# Redesigning a minibinder against an archaeal PUA-like domain

The target was the rRNA small subunit methyltransferase F RNA-binding PUA-like domain-containing protein from Candidatus Aenigmatarchaeota archaeon.

Target sequence: MQVKEVRFYDREEIKELERIVEKNYGSRIDLSKFLVFESGKERKVWLLTKKFFEIDLSKLKINSFGLYFGKLKRNEKIHLSTEGAQLVGKNATKNVLELDEASALKFMQGSDLKIKLPKNCEAHNFVIIKRKGDILGCSLALEDGIKNLLPKSRRIIGIS

Starting minibinder sequence: MKTTFEIEVYDPDVGVKQTINIEEPDSEVDDEAFDNIEEVMKQLSSLPGVLVALKVTSPLLGGSGGELYLPYPYFSLRRR

Structure prediction before any mutation:
Amino acid sequence: MQVKEVRFYDREEIKELERIVEKNYGSRIDLSKFLVFESGKERKVWLLTKKFFEIDLSKLKINSFGLYFGKLKRNEKIHLSTEGAQLVGKNATKNVLELDEASALKFMQGSDLKIKLPKNCEAHNFVIIKRKGDILGCSLALEDGIKNLLPKSRRIIGIS
Amino acid sequence: MKTTFEIEVYDPDVGVKQTINIEEPDSEVDDEAFDNIEEVMKQLSSLPGVLVALKVTSPLLGGSGGELYLPYPYFSLRRR
């Protein structure tokens, strides 16, 4: 087990992240209550709430900590984690795809979806996947549907 | 083989859970490991409105591997 080297964001980097989120999802997110950092070479962004700063973690063999928010991509895009999508999606107005029950089940089982994209969803960008009040994750929109990017650990096992 | 401990923390001011992920070789999963984890959970749960749970994933659970979810407090496991 290794502790990855981390790089904390300054105020300008946090504002840039907020702008990227608003650009892609129409969500005005306030990250000021978090320490924000990248770990590793792949631009994976993590959040750690400032109120937990005083907790002594020194006796634990920590593999990772905080909230994995998402992975920054080229062209000012971000592939949100499921938790990042839950945080951003509360007020998102763009790149949000509401699924019916049958499609939501297929999505949670790990299947790609063949569906017509609504107008608010951009092909070749990431979209927040939603069913009623539940945010299921974030995946890649294509011209003819959704490429499922739900991590294997979050998939449910289908009966069939 | 390794046992994964995930301290899951829900803070209503944030609205999504956060995790602290800990890996222990199965041979090092002992009372001290649990004591250290519980102490952190106790500190986190003392923060206003914060809910804490422990998720344990181990190849030793259920004979073929498994997952155990323990909302804090979970003192019944400690007495065994």

All structures, and the effect of each sequence change, were computed rather than measured.

## Variant 1: V14I, V40I

The substitutions V14I and V40I were disfavored by the calculation, leaving the starting design as the incumbent. Binder Val14, in a loop, had rested against target Phe34, and Val40, in the first helix, against target Leu57 and Leu60. Isoleucine adds just one carbon, yet no reliable complex was predicted, so the cause could not be located.

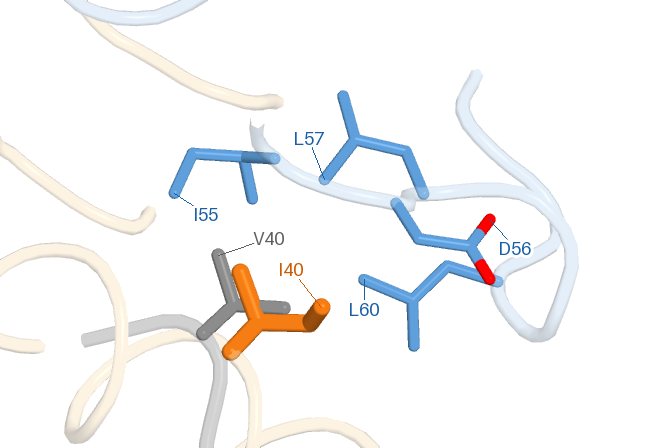
V40I near target Ile55, Leu57 and Leu60, with the old side chain gray, the new one orange and target residues blue. In every panel, a dashed line is a polar contact in that particular model; only those that persist from model to model count as bonds in the text.

## Variant 2: Q18R, L44I, V50L

Combining Q18R, L44I and V50L gave a strongly disfavored variant with no dependable binding mode. Binder Gln18, in the second strand, and Leu44, in the first helix, had both touched target Phe52, with Leu44 also reaching Ile55. Loop residue Val50 had no lasting contact. A long, charged side chain or altered branching may have fitted this nonpolar surface poorly.

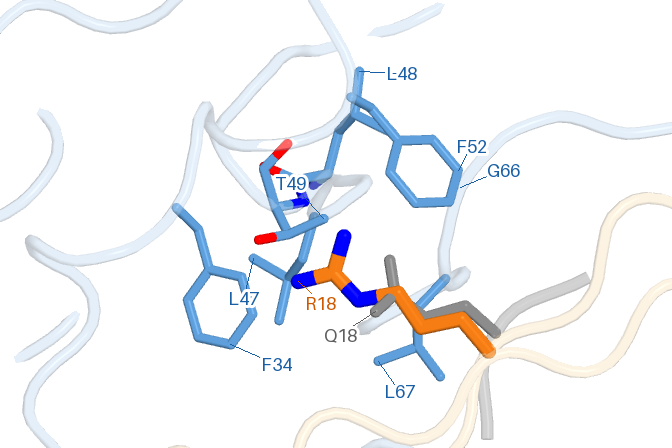
Q18R near target Phe34, Thr49, Phe52 and Leu67.

## Variant 3: I7T, D11Y

I7T and D11Y, both in the first strand, were heavily disfavored. Binder Ile7 had only grazed target Leu60, whereas Asp11 had formed a salt bridge with target Lys51. Tyrosine cannot supply that negative charge, a plausible cost, although the new complex was too uncertain to inspect.

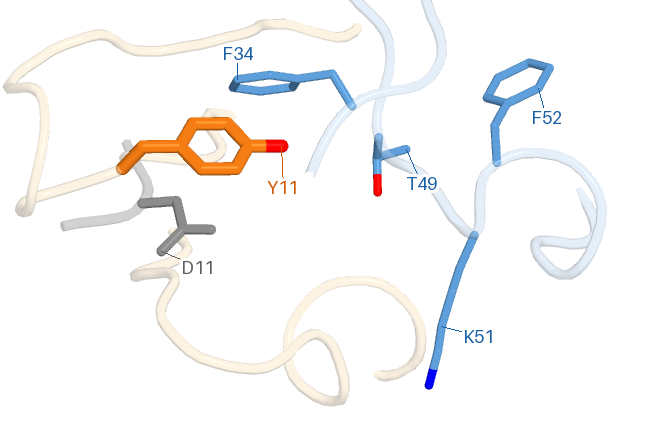
D11Y near target Thr49, Lys51 and Phe52.

## Variant 4: Q18K, E23D, L47M

With Q18K, E23D and L47M, the design was sharply disfavored, and its placement was unresolved. In the incumbent, Gln18 met target Phe52, Glu23 in the same strand lay against target Asn63, and binder loop residue Leu47 brushed target Lys51 and Phe52. A positive charge at position 18 had again accompanied a large setback, though never as the only change.

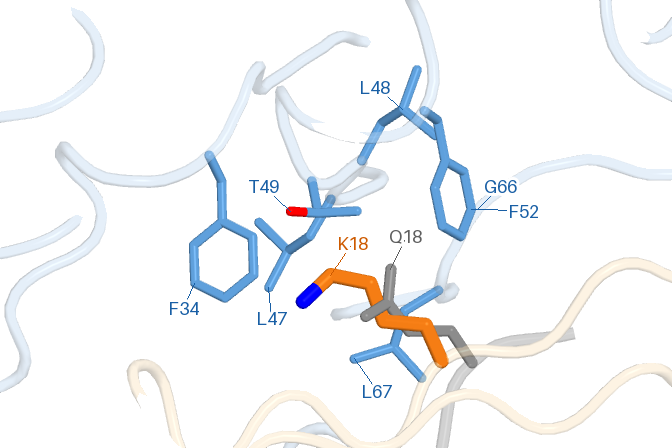
Q18K near target Leu47, Thr49, Phe52 and Leu67.

## Variant 5: V14D, L44K

The pair V14D and L44K was strongly disfavored by the calculation. Charges replaced the nonpolar side chains that had covered target Phe34 (binder Val14) and target Phe52 and Ile55 (binder Leu44). No trustworthy complex emerged, but the cost of stripping water from charged groups at such sites offered a likely explanation.

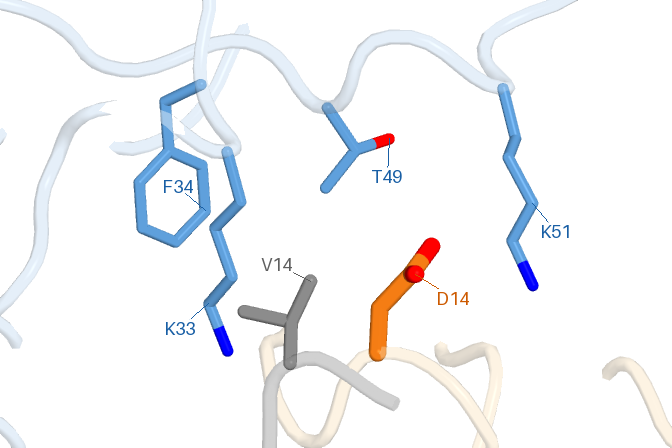
V14D near target Lys33, Phe34, Thr49 and Lys51.

## Variant 6: V16T, Q18D, L51R

V16T, Q18D and L51R together were disfavored and yielded no convincing complex. Binder Val16, in the second strand, had leaned on target Leu67, Gln86 and Leu87, while Leu51, in the third, made no consistent contact. Aspartate at position 18, beside target Phe52, suggested that negative charge was also unwelcome there, though the other substitutions may have contributed.

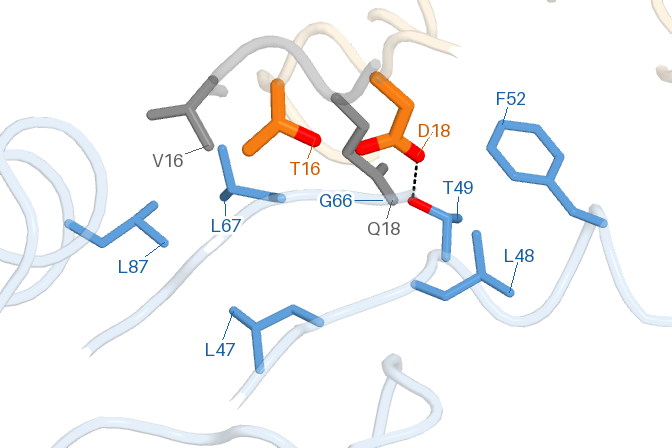
Q18D and V16T near target Thr49, Phe52, Leu67 and Leu87.

## Variant 7: D11E, I37E

D11E with I37E was neither favored nor disfavored, so the starting design remained the incumbent. Binder Glu11 kept the salt bridge to target Lys51 and added a hydrogen bond to target Thr49, while binder Asp13 lost its links to target Lys33 and Lys51. These changes may have offset each other. Position 37, in the first helix, only skimmed target Leu60 with either side chain.

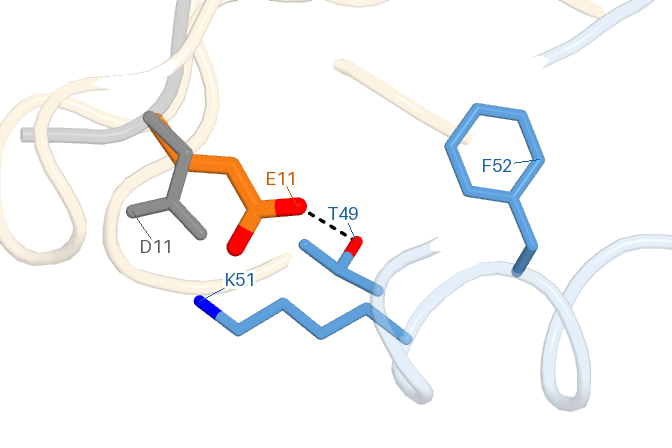
D11E near target Thr49, Lys51 and Phe52.

## Variant 8: D11Y, N21T, E24Y

The variant carrying D11Y, N21T and E24Y was heavily disfavored, with no reliable docking arrangement. It removed the acids through which binder Asp11 and Glu24 had paired with target Lys51 and Lys61. Asn21, in the second strand, had made backbone hydrogen bonds to target Asn63 and Ser64, which threonine could in principle retain. The lost charges were therefore the more obvious suspects.

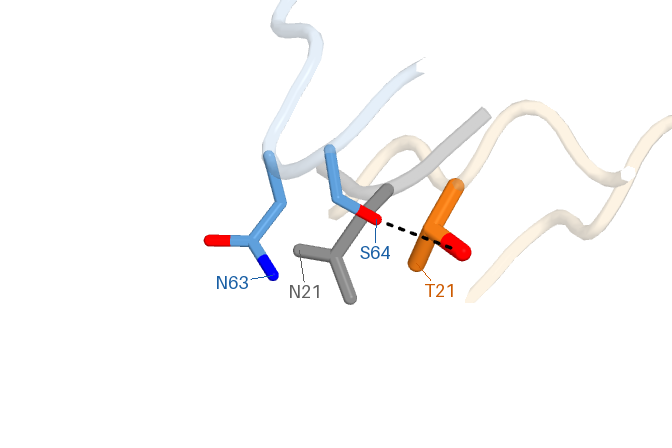
N21T near target Asn63 and Ser64.

## Variant 9: V14L, Q18F, T19I

V14L, Q18F and T19I were strongly favored by the calculation, and all three entered the new incumbent. Where binder Gln18 had touched target Phe52, Phe18 nestled among target Phe34, Leu47, Leu48, Thr49, Gly66 and Leu67. Binder Leu14 extended its reach from target Phe34 to Lys33 and Thr49, and Ile19 preserved the backbone hydrogen bond to target Gly66.

Filling a largely nonpolar pocket with an aromatic ring was the likeliest source of the gain, although Q18F was not tested alone.

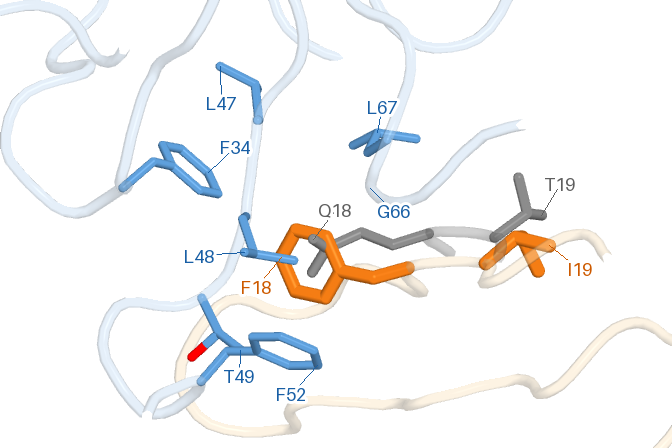
Q18F and T19I near target Phe34, Leu47, Leu48, Thr49, Gly66 and Leu67.

## Variant 10: P12K, Y74F

For P12K and Y74F, the calculation showed no real preference, and neither was retained. Both binder positions lay in loops and made no persistent target contact before or after. Small packing shifts elsewhere brought no net benefit.

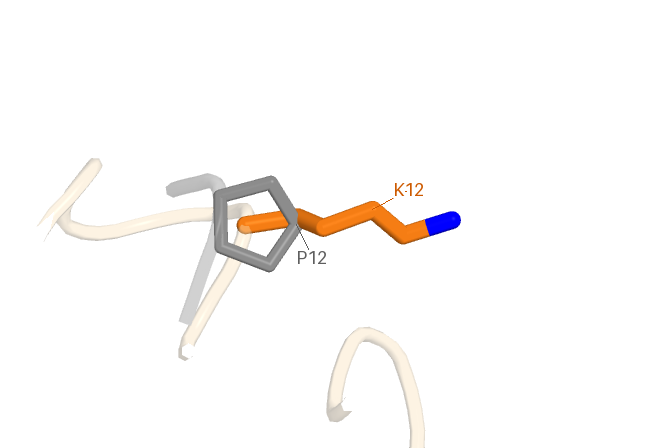
P12K, with no target residue near enough to be drawn.

## Variant 11: F18N, I19L

Introducing F18N and I19L produced a strongly disfavored design. Binder Asn18 hydrogen-bonded to the backbone of target Thr49 and touched Phe52, but gave up the ring's contacts with target Phe34, Leu47, Leu48, Gly66 and Leu67. Leu19 still paired with the backbone of target Gly66. This pointed to position 18, where a hydrogen bond apparently could not replace broad nonpolar packing.

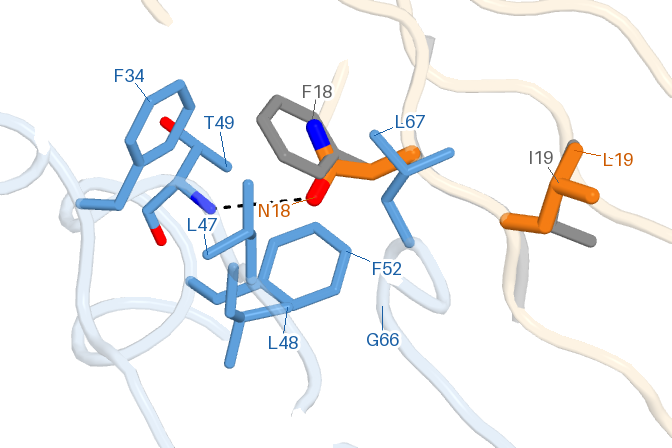
F18N and I19L near target Phe34, Leu47, Thr49, Gly66 and Leu67.

## Variant 12: L14V, F18Q, Q43K

The reversions L14V and F18Q, joined by Q43K, were disfavored. Binder Gln18 hydrogen-bonded to target Thr49 but lacked the ring's extensive packing, and Val14 no longer reached target Lys33. In the first helix, Gln43 had lain against target Ile55 and bonded to the backbone of Asp56, whereas Lys43 only grazed Ile55. Any of these losses could have mattered.

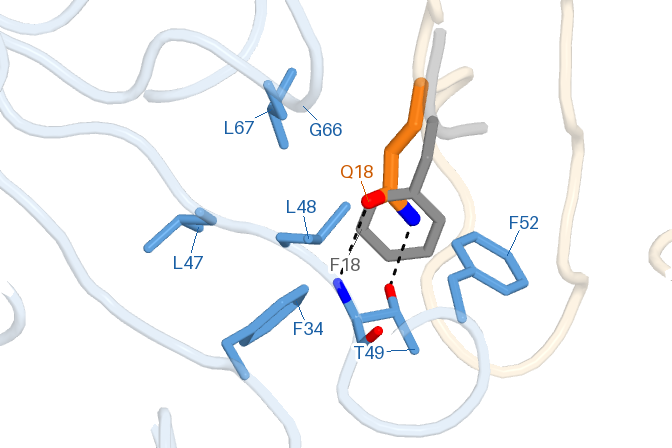
F18Q near target Phe34, Thr49, Phe52 and Leu67.

## Variant 13: A33L, L44F

A33L and L44F, both in the first helix, were favored by the calculation and carried into the new incumbent. Binder Phe44 met the same target residues as leucine had, Phe52 and Ile55, perhaps covering them more fully with its ring. Leu33 lightly touched target Leu60, which alanine had not steadily reached, and binder Asn36 also gained contact there. Binder Glu23 lost a backbone hydrogen bond to target Lys61. The two substitutions' contributions could not be separated.

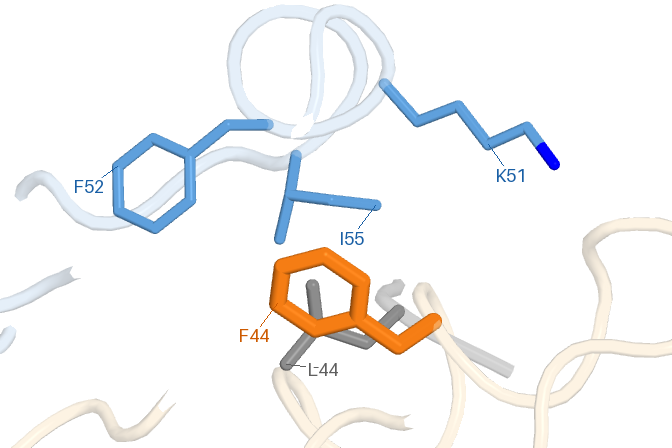
L44F near target Lys51, Phe52 and Ile55.

## Variant 14: V16T, G66A

V16T and G66A left the prediction essentially unchanged and were not kept. Binder Thr16 held the contact with target Phe34 but lost that with Leu67, while binder position 66, in the fourth strand, stayed off the interface. Threonine resembles valine in shape, which may explain the tolerance. In hindsight, V16T seemed an unlikely main cause of the setback in variant 6.

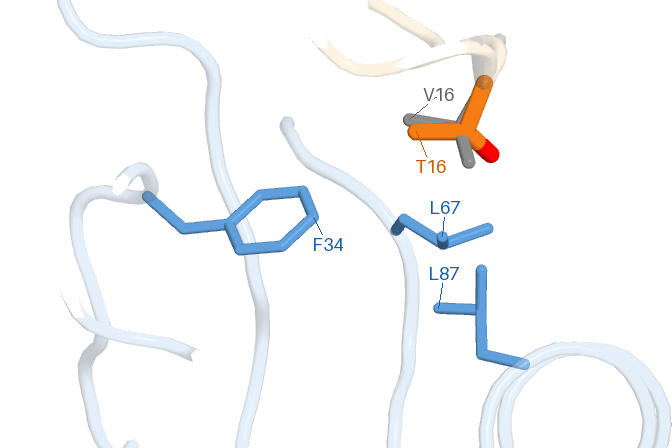
V16T near target Phe34, Leu67 and Leu87.

## Variant 15: L14I, E23D, N36D

The calculation rated L14I, E23D and N36D about level with the incumbent, which stayed in place. Binder Ile14 kept leucine's contacts with target Lys33, Phe34 and Thr49 and added a backbone hydrogen bond to Lys33. Asp23 turned a glancing contact with target Asn63 into a hydrogen bond, and Asp36 lay against target Lys59 and Leu60 as asparagine had. Binder Phe18, however, lost touch with target Phe34 and Leu47, possibly canceling the gains.

Ile14 and Asp23, present in variants 1 and 4 respectively, were thus tolerated in this background.

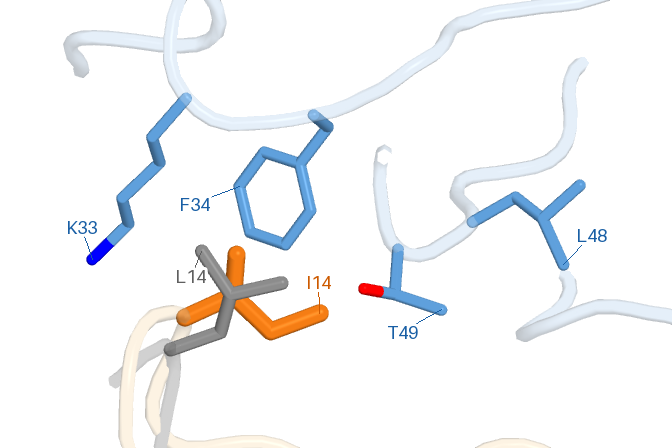
L14I near target Lys33, Phe34, Leu48 and Thr49.

## Variant 16: T4I, F34L

T4I and F34L made no appreciable difference to the calculation and were dropped. Neither binder position, in the first strand and first helix respectively, engaged the target consistently before or after. New hydrogen bonds elsewhere, to target Asn63 and Lys59, brought no evident advantage.

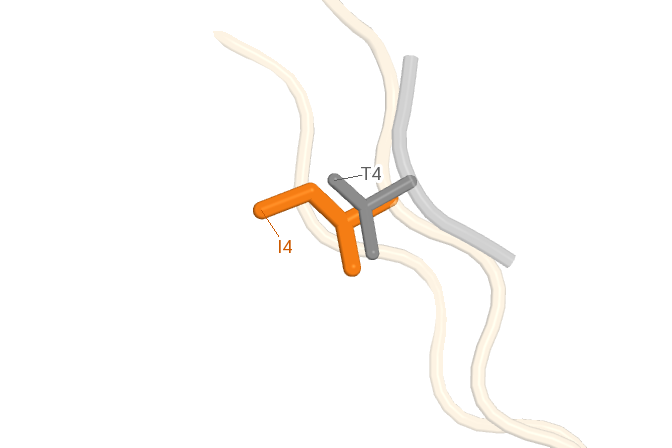
T4I, with no target residue in range to be drawn.

## Variant 17: V16T, F18M, F44I

Together, V16T, F18M and F44I were disfavored by the calculation. Binder Met18 still touched target Leu48, Thr49 and Gly66 but missed Phe34, Leu47 and Leu67. Ile44 kept target Ile55 but lost Phe52, and Thr16 kept target Leu67 but lost Phe34. Since V16T had been tolerated in variant 14, removing one or both rings was the probable cause, suggesting that shape mattered as well as hydrophobicity.

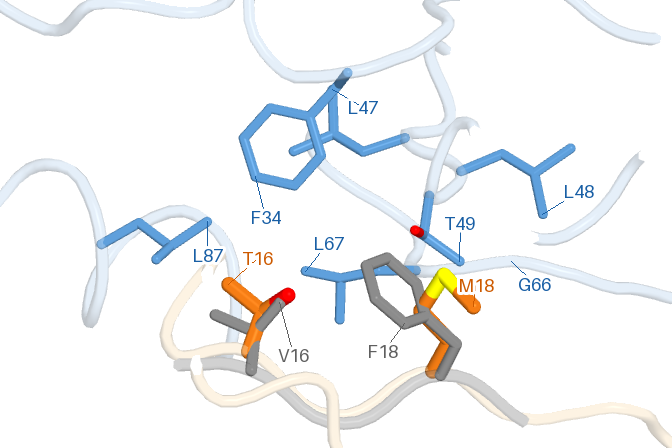
F18M and V16T near target Phe34, Leu48, Thr49, Gly66 and Leu67.

## The final design

Variant 13 was the best overall and was strongly favored over the start, with a confidently predicted interface. It carried V14L, Q18F, T19I, A33L and L44F.

Final sequence: MKTTFEIEVYDPDLGVKFIINIEEPDSEVDDELFDNIEEVMKQFSSLPGVLVALKVTSPLLGGSGGELYLPYPYFSLRRR

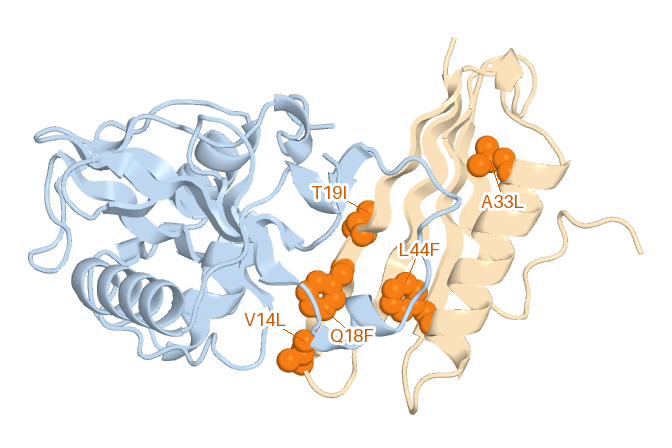
The final complex, with the target pale blue, the binder pale orange and side chains that differ from the start as orange spheres.

## What the target wants from a binder

The predictions favored aromatic side chains at two binder positions. Phe18, the better supported, filled the pocket lined by target Phe34, Leu47, Leu48, Thr49, Gly66 and Leu67. Phe44 covered target Phe52 and Ile55. Both arrived with other substitutions, so their individual roles remained inferences.

Around them, the favored designs had leucine at binder position 14 (isoleucine was comparable), a small branched residue at 16, and nonpolar Ile20, Ile22 and Val40 against target Phe52, Leu57, Leu60 and Ile62. Binder positions 19 and 21 paired through their backbones with target Gly66, Asn63 and Ser64. Acids at 11 and 13 met target Lys51, and Gln43 bonded to the backbone of target Asp56.

The predictions argued against polar or charged residues at binder position 18, charges at 14 and 44, tyrosine in place of the acid at 11, and trading the rings for methionine and isoleucine. Extra hydrogen bonds did not appear to compensate for lost packing, and changes confined to positions away from the interface offered no predicted gain.